Student: The target is an OmpH family outer membrane protein from Gemmata: MKRYAAYGAIGTLLLCVTGCGGPDALVKEFIANLNVYAETLEKREPKEKQQAALERIKATTEKIDRLKLSKEDQDKLFARYDAEFKRVKERVEAAQKAVAMEGADADTPDLFATFKLK

The starting nanobody, numbered sequentially, is: QVQLVESGGGMVQPGGSLRLSCAASGFDFFFYDMSWVRRAPGKGPEWVSVIVPLFNRTSYADSVEGRFTISRDNAKNTLYLQMNSLKPEDTALYYCARGSSPDPSELKYWGQGTQVTVSS

In silico complex, binder last:
Amino acid sequence: MKRYAAYGAIGTLLLCVTGCGGPDALVKEFIANLNVYAETLEKREPKEKQQAALERIKATTEKIDRLKLSKEDQDKLFARYDAEFKRVKERVEAAQKAVAMEGADADTPDLFATFKLK
Amino acid sequence: QVQLVESGGGMVQPGGSLRLSCAASGFDFFFYDMSWVRRAPGKGPEWVSVIVPLFNRTSYADSVEGRFTISRDNAKNTLYLQMNSLKPEDTALYYCARGSSPDPSELKYWGQGTQVTVSS
């Protein structure tokens, strides 16, 4: 069974195939993990589930960083998924804003902030 | 509980280099924008550089772009500023700050600062 294969060498092979997927597969995984995080916020899930979702985002970011893409190549990669990325970014930002407006937790991570001094 | 500790300042001649470090603790460093801010003698705070959490994207003040490089080591919870081709006008107290803002005085979490002096 696939669940039991994850405990052994076959599980390592499955992770390798998934983790060895090209840059496009990693961006899809990143977007999927952002959607999971947004859902935890929308449902007001316990902090432990929210943190677990953030840890998945962190892990996928580290995989993408290990590709050592230039800024230009990284931008081209994400541009191929522009519509999906814009949708999930808006979803996460809306969910974070909704939580902040309730006053429950003002210290959520700033996943998408970009600041440029002018 | 948020703690930021800068180090690596000192005196250098014009054209010299320094590398500043900032040790961070008390928060999940990976997920936060980190900034360098400086305060020259007789002047208010000036934003120098920022690095954002996802994909280590960076931005620099026009006065330092091409000479300074911000970086981070998430495994060590440490922020860096490599300063090359230093000029006398770079003389300032340099602060590590959590977050980013066009107005650096709005940032809530700062270190003690480390002095950089570029002589003559």

Structures and outcomes here all come from prediction, not measurement.

How does F30->N + S100->K fare?

Tutor: It is a poorer predicted binder, with no reliable pose. In the starting baseline, binder F30 in CDR1 lies against target K58 and T61, and S100 in CDR3 against target F115. Losing the ring or adding a long charged chain could disturb that packing.

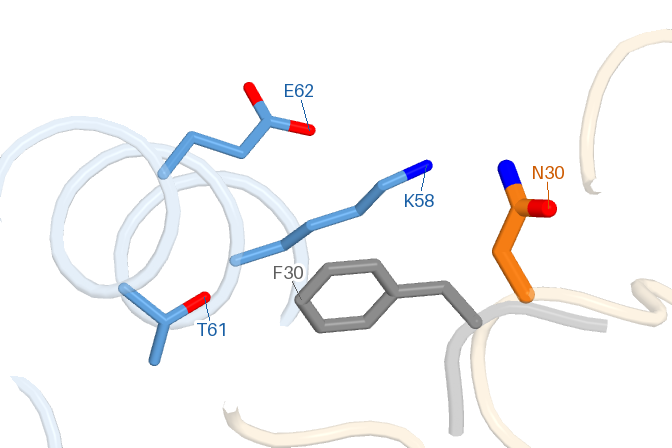
F30->N near target K58, T61 and E62, with the old side chain gray, the new one orange and target residues blue. Here and below, any dashes link polar atoms that lie close in one sampled model; the text goes by what most predictions agree on, which may be fewer bonds.

Student: What about F31->Y + R57->P?

Tutor: The modelled interaction gets much stronger, making this the baseline. In CDR1, Y31 keeps the ring's contacts with target L54, K58, P109 and L111. It adds hydrogen bonds to target E55 and the L54 backbone, plausibly through its hydroxyl, and pairs its own backbone with target D110 and L111. Position 57 in CDR2 makes no lasting contact either way, though proline may help shape the loop.

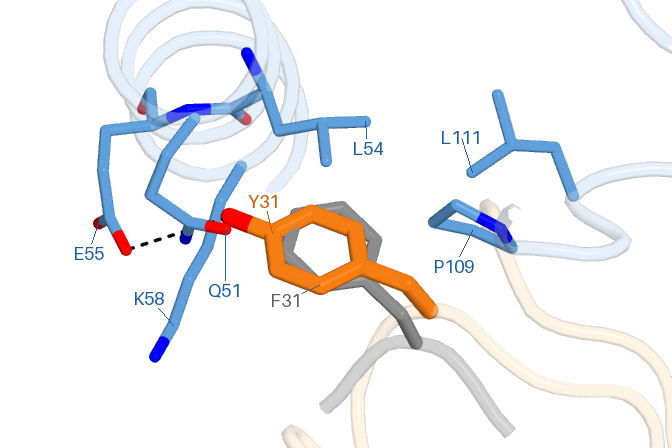
F31->Y among target L54, E55, K58, P109 and L111.

Student: And Y32->F + L54->G?

Tutor: The calculation strongly disfavors it and cannot place it confidently. Binder Y32 in CDR1 hydrogen-bonds to target D107, while binder L54 in CDR2 nestles against target F30, L111 and F112. The swaps remove both that hydroxyl and that hydrophobic side chain.

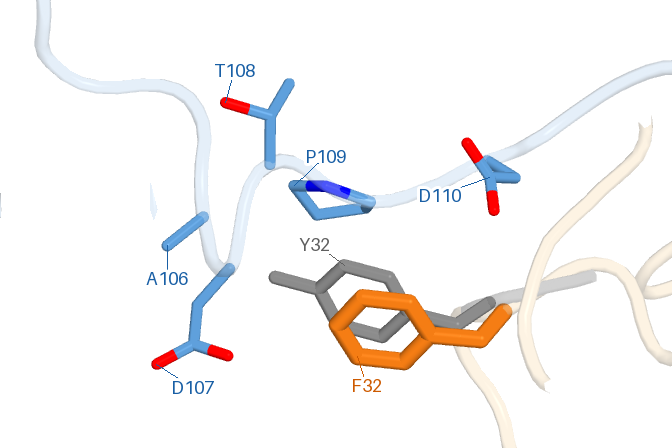
Y32->F beside target D107, T108 and P109.

Student: What does P53->Y + S101->L do?

Tutor: Predicted binding is far weaker, and the pose is uncertain. Binder P53 rests on target L111, while S101 only grazes target T114 and F115. Larger residues may crowd these spots, and losing proline may reshape CDR2.

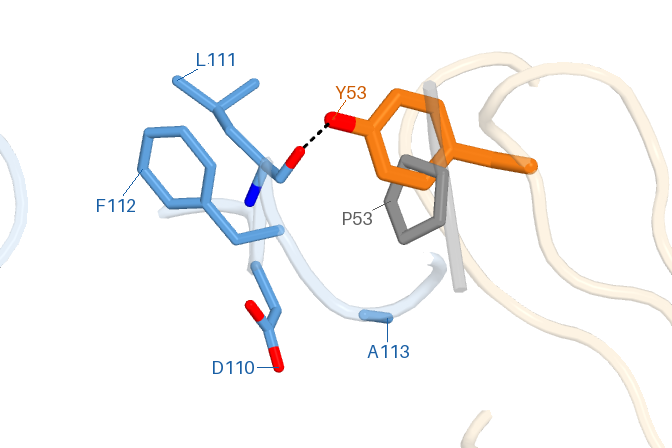
P53->Y near target D110, L111, F112 and A113.

Student: How about F30->Y + L54->I?

Tutor: This is a much poorer predicted binder, without a dependable pose. Both swaps are conservative, so the fit may be tight where binder F30 meets target K58 and T61, or where binder L54 meets target F30, L111 and F112.

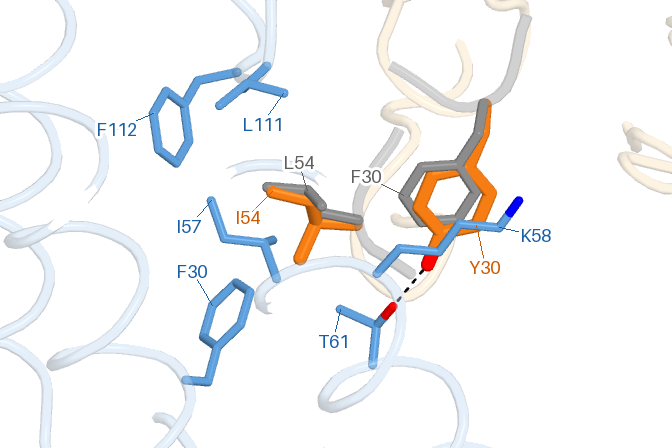
L54->I + F30->Y with target F30, K58, T61, L111 and F112.

Student: And Y31->K + V52->D?

Tutor: The modelled interaction weakens sharply, leaving no trustworthy placement. Lysine discards the well-connected ring of binder Y31, and aspartate puts charge where binder V52 touches target F112 and A113. Burying charges against nonpolar groups is probably costly.

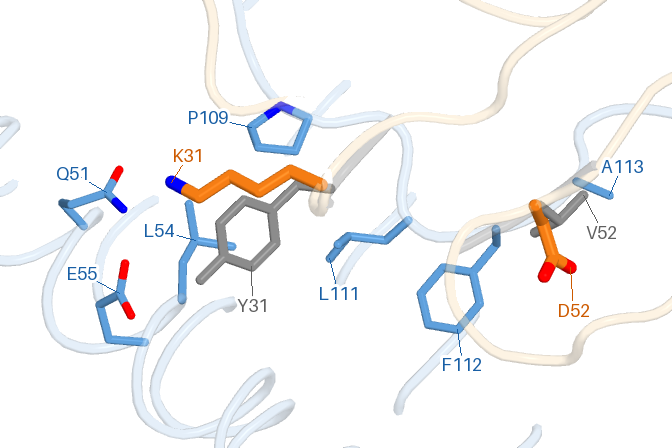
Y31->K + V52->D overlaid on the baseline pose, near target L54, L111, F112 and A113.

Student: What happens with Y32->T + S100->N?

Tutor: It is disfavored by the calculation. The shorter T32 loses tyrosine's contacts with target D107, T108 and P109. N100 touches target L117, giving up serine's hydrogen bonds to target T114 and contact with F115. Binder Y31 also loses its backbone pairing, suggesting that CDR1 sits less snugly.

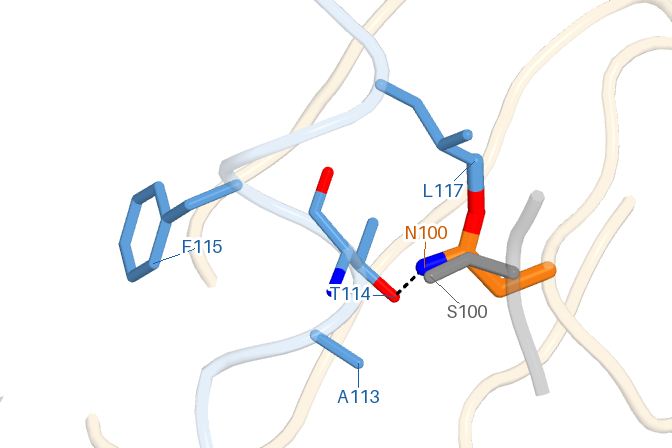
S100->N near target A113, T114, F115 and L117.

Student: And F55->T + P102->L?

Tutor: Predicted binding falls steeply, and no clear pose emerges. Binder F55 in CDR2 fits among target F30, T61, I64 and F78, a largely hydrophobic patch that threonine probably cannot fill. Replacing binder P102, which leans on target F115, may also hurt.

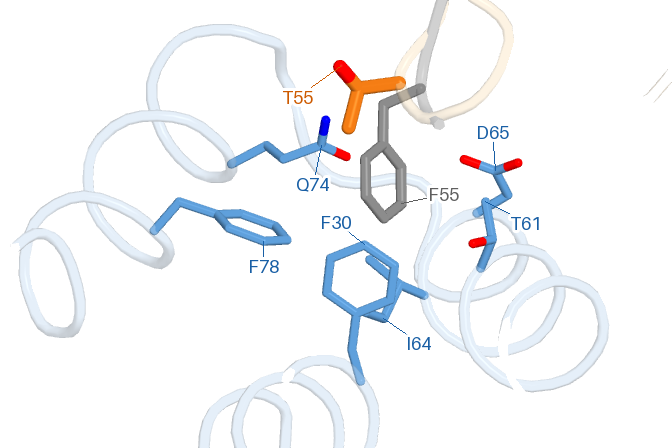
F55->T overlaid on the baseline pose, among target F30, T61, I64 and F78.

Student: How does Y32->F + P102->E compare?

Tutor: It is a better predicted binder and becomes the baseline. The pose shifts: F32 lies against target D107 and T108 without the hydrogen bond, and E102 lets go of target F115. Binder V52, P53 and L54 gain contacts with target T114, D110 and T61 respectively, though CDR1 loses some. Since phenylalanine is tolerated here, L54->G looks the likelier problem in the earlier pairing.

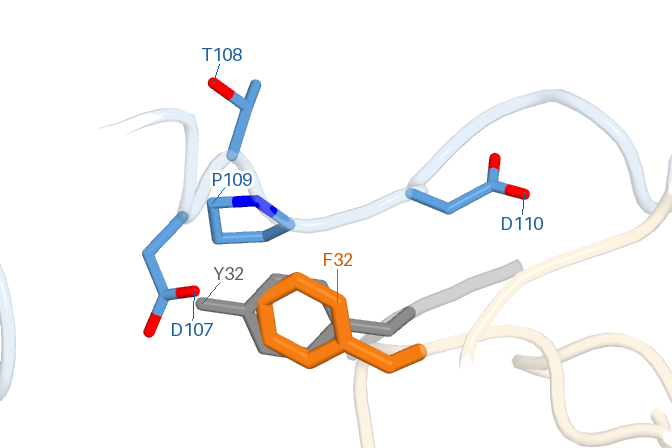
Y32->F alongside target D107, T108, P109 and D110.

Student: What about D33->K + P57->T?

Tutor: The modelled interaction gets weaker. Binder D33 in CDR1 sits near the like-charged target D110, and K33 forms a salt bridge there, so the local contacts do not explain the result. However, the pose shifts, and T57 loses the contact that proline now has with target T114.

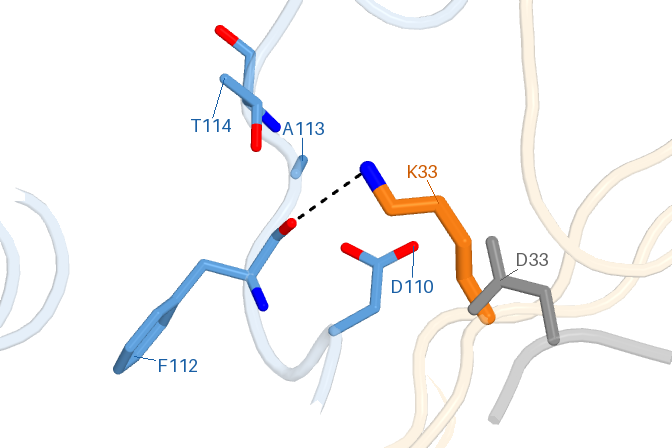
D33->K near target D110, F112, A113 and T114.

Student: And Y31->W + D33->Y?

Tutor: That variant is heavily disfavored, with no convincing computed pose. Tryptophan lacks the hydroxyl with which binder Y31 probably reaches the target L54 backbone. It may also be too bulky, as may tyrosine beside target D110.

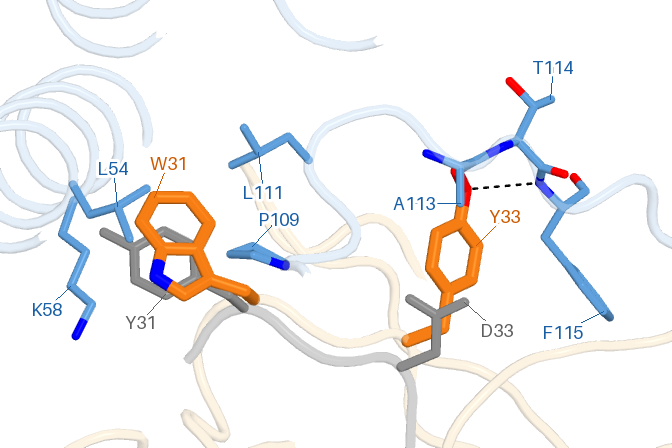
Y31->W + D33->Y with target L54, K58, P109, L111 and T114.

Student: What comes of Y31->D + R98->N?

Tutor: Expected binding is much weaker, and the placement is unresolved. Aspartate removes the ring lying against target L54, P109 and L111. Neutral asparagine cannot keep the salt bridge from R98 in CDR3 to target D107. Either loss could matter.

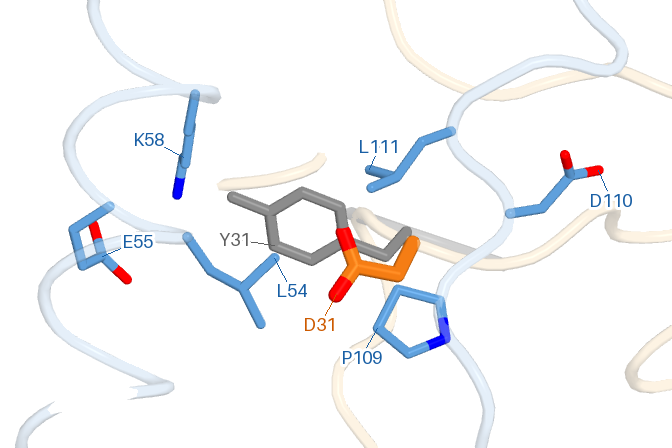
Y31->D overlaid on the baseline pose, near target L54, E55, P109 and L111.

Student: How about D33->S + Y109->R?

Tutor: The calculation favors it, so it becomes the baseline. Small, neutral S33 removes the like-charge pairing with target D110 and hydrogen-bonds to its backbone. In CDR3, R109 brushes target A106 and D107, where tyrosine has no lasting contact. As the pose shifts, binder L54 trades target T61 for I57. Both swaps plausibly suit the acidic target loop.

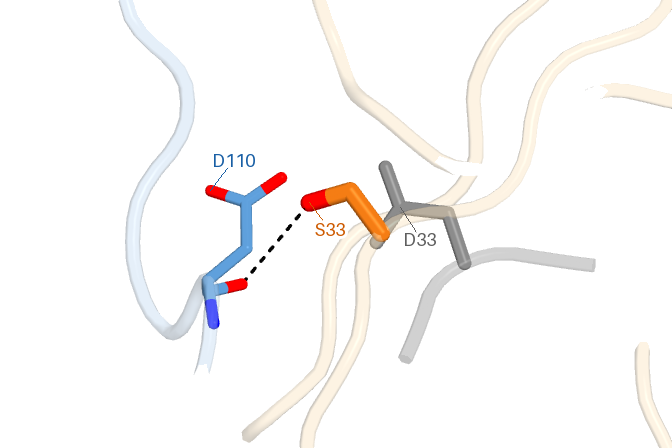
D33->S beside target D110.

Student: And P57->A + R109->K?

Tutor: It is a poorer predicted binder. A57 only skims target L117, while K109 loses arginine's light touch on target A106 and D107. Binder R98 also loses a hydrogen bond to the target A106 backbone. Charge is unchanged, so arginine's reach or proline's stiffness may matter.

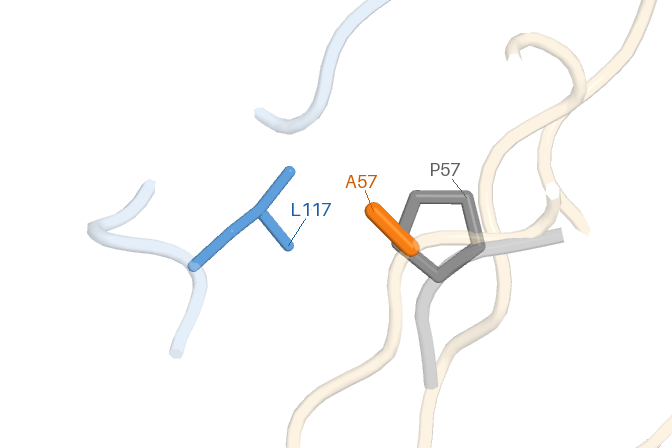
P57->A near target L117.

Student: What does F55->Q + P57->I give?

Tutor: A far weaker modelled interaction. Q55 leaves the patch of target F30, T61, I64 and F78 and touches target F85 instead. Neither residue at binder position 57 holds a contact. Lost aromatic packing is a likely cause, though loop shape could contribute.

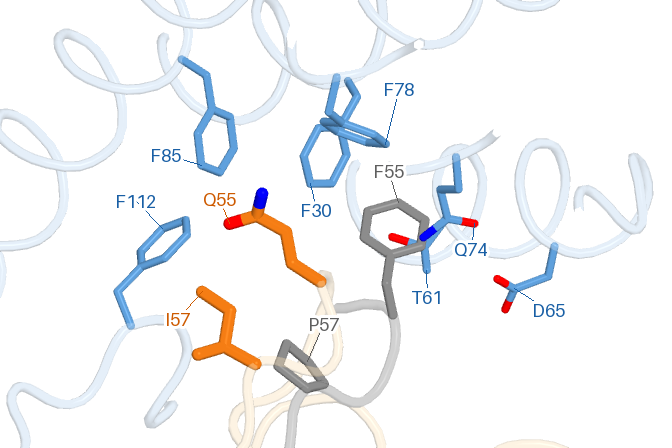
F55->Q + P57->I with target F30, T61, F78 and F85.

Student: And F30->E + S33->R?

Tutor: The calculation disfavors it by a wide margin and finds no reliable pose. Glutamate replaces the ring against target K58 and T61, and arginine may overfill serine's place by target D110. Having opposite charges nearby apparently does not compensate.

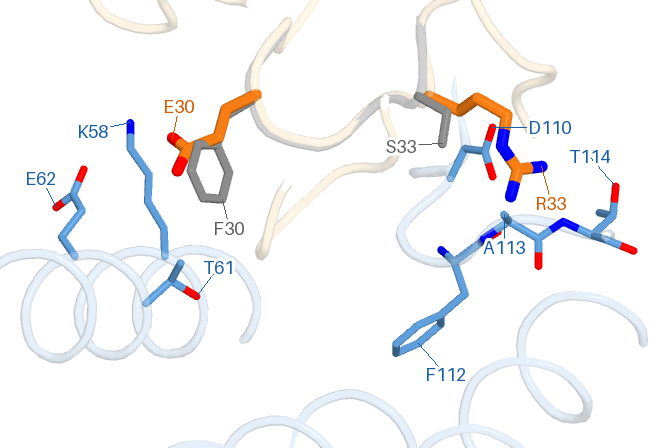
S33->R + F30->E overlaid on the baseline pose, near target K58, T61, E62 and D110.

Student: Which design is best overall?

Tutor: The one carrying F31->Y + Y32->F + D33->S + R57->P + P102->E + Y109->R. It is a far better predicted binder than the start, with a moderately confident interface: QVQLVESGGGMVQPGGSLRLSCAASGFDFFYFSMSWVRRAPGKGPEWVSVIVPLFNPTSYADSVEGRFTISRDNAKNTLYLQMNSLKPEDTALYYCARGSSEDPSELKRWGQGTQVTVSS

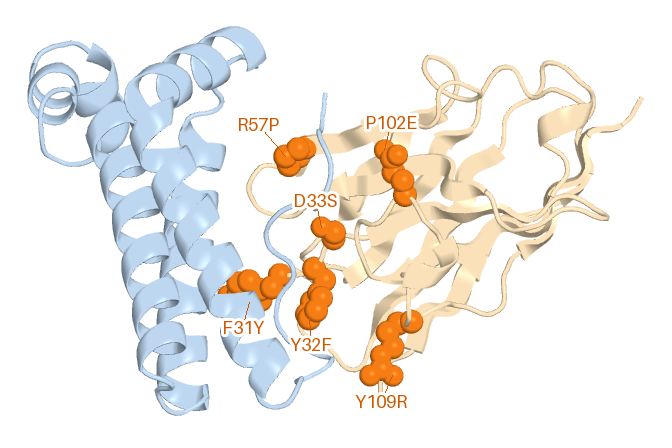
The final complex, target pale blue and binder pale orange, with side chains that differ from the start as orange spheres.

Student: So what does this target want?

Tutor: The swaps come in pairs, so individual preferences are inferences. The predictions favor a hydrophobic CDR2: binder V52 and P53 against target L111 to A113, L54 between target F30, I57 and that loop, and F55 among target F30, T61, I64 and F78. In CDR1 they favor rings at 30 to 32, with Y31 linking the helix at target L54 and E55 to the loop at target P109 to L111.

Along that acidic loop, they favor small, neutral binder S33 by target D110, and binder R98 paired with target D107, with binder R109 nearby. Binder P57 may help through loop shape. They disfavor variants that shrink or charge the hydrophobic contact residues, or add bulk at binder 31, 33 or 53. Even conservative swaps at binder 30 and 54 fare badly together, and a new salt bridge does not guarantee stronger predicted binding.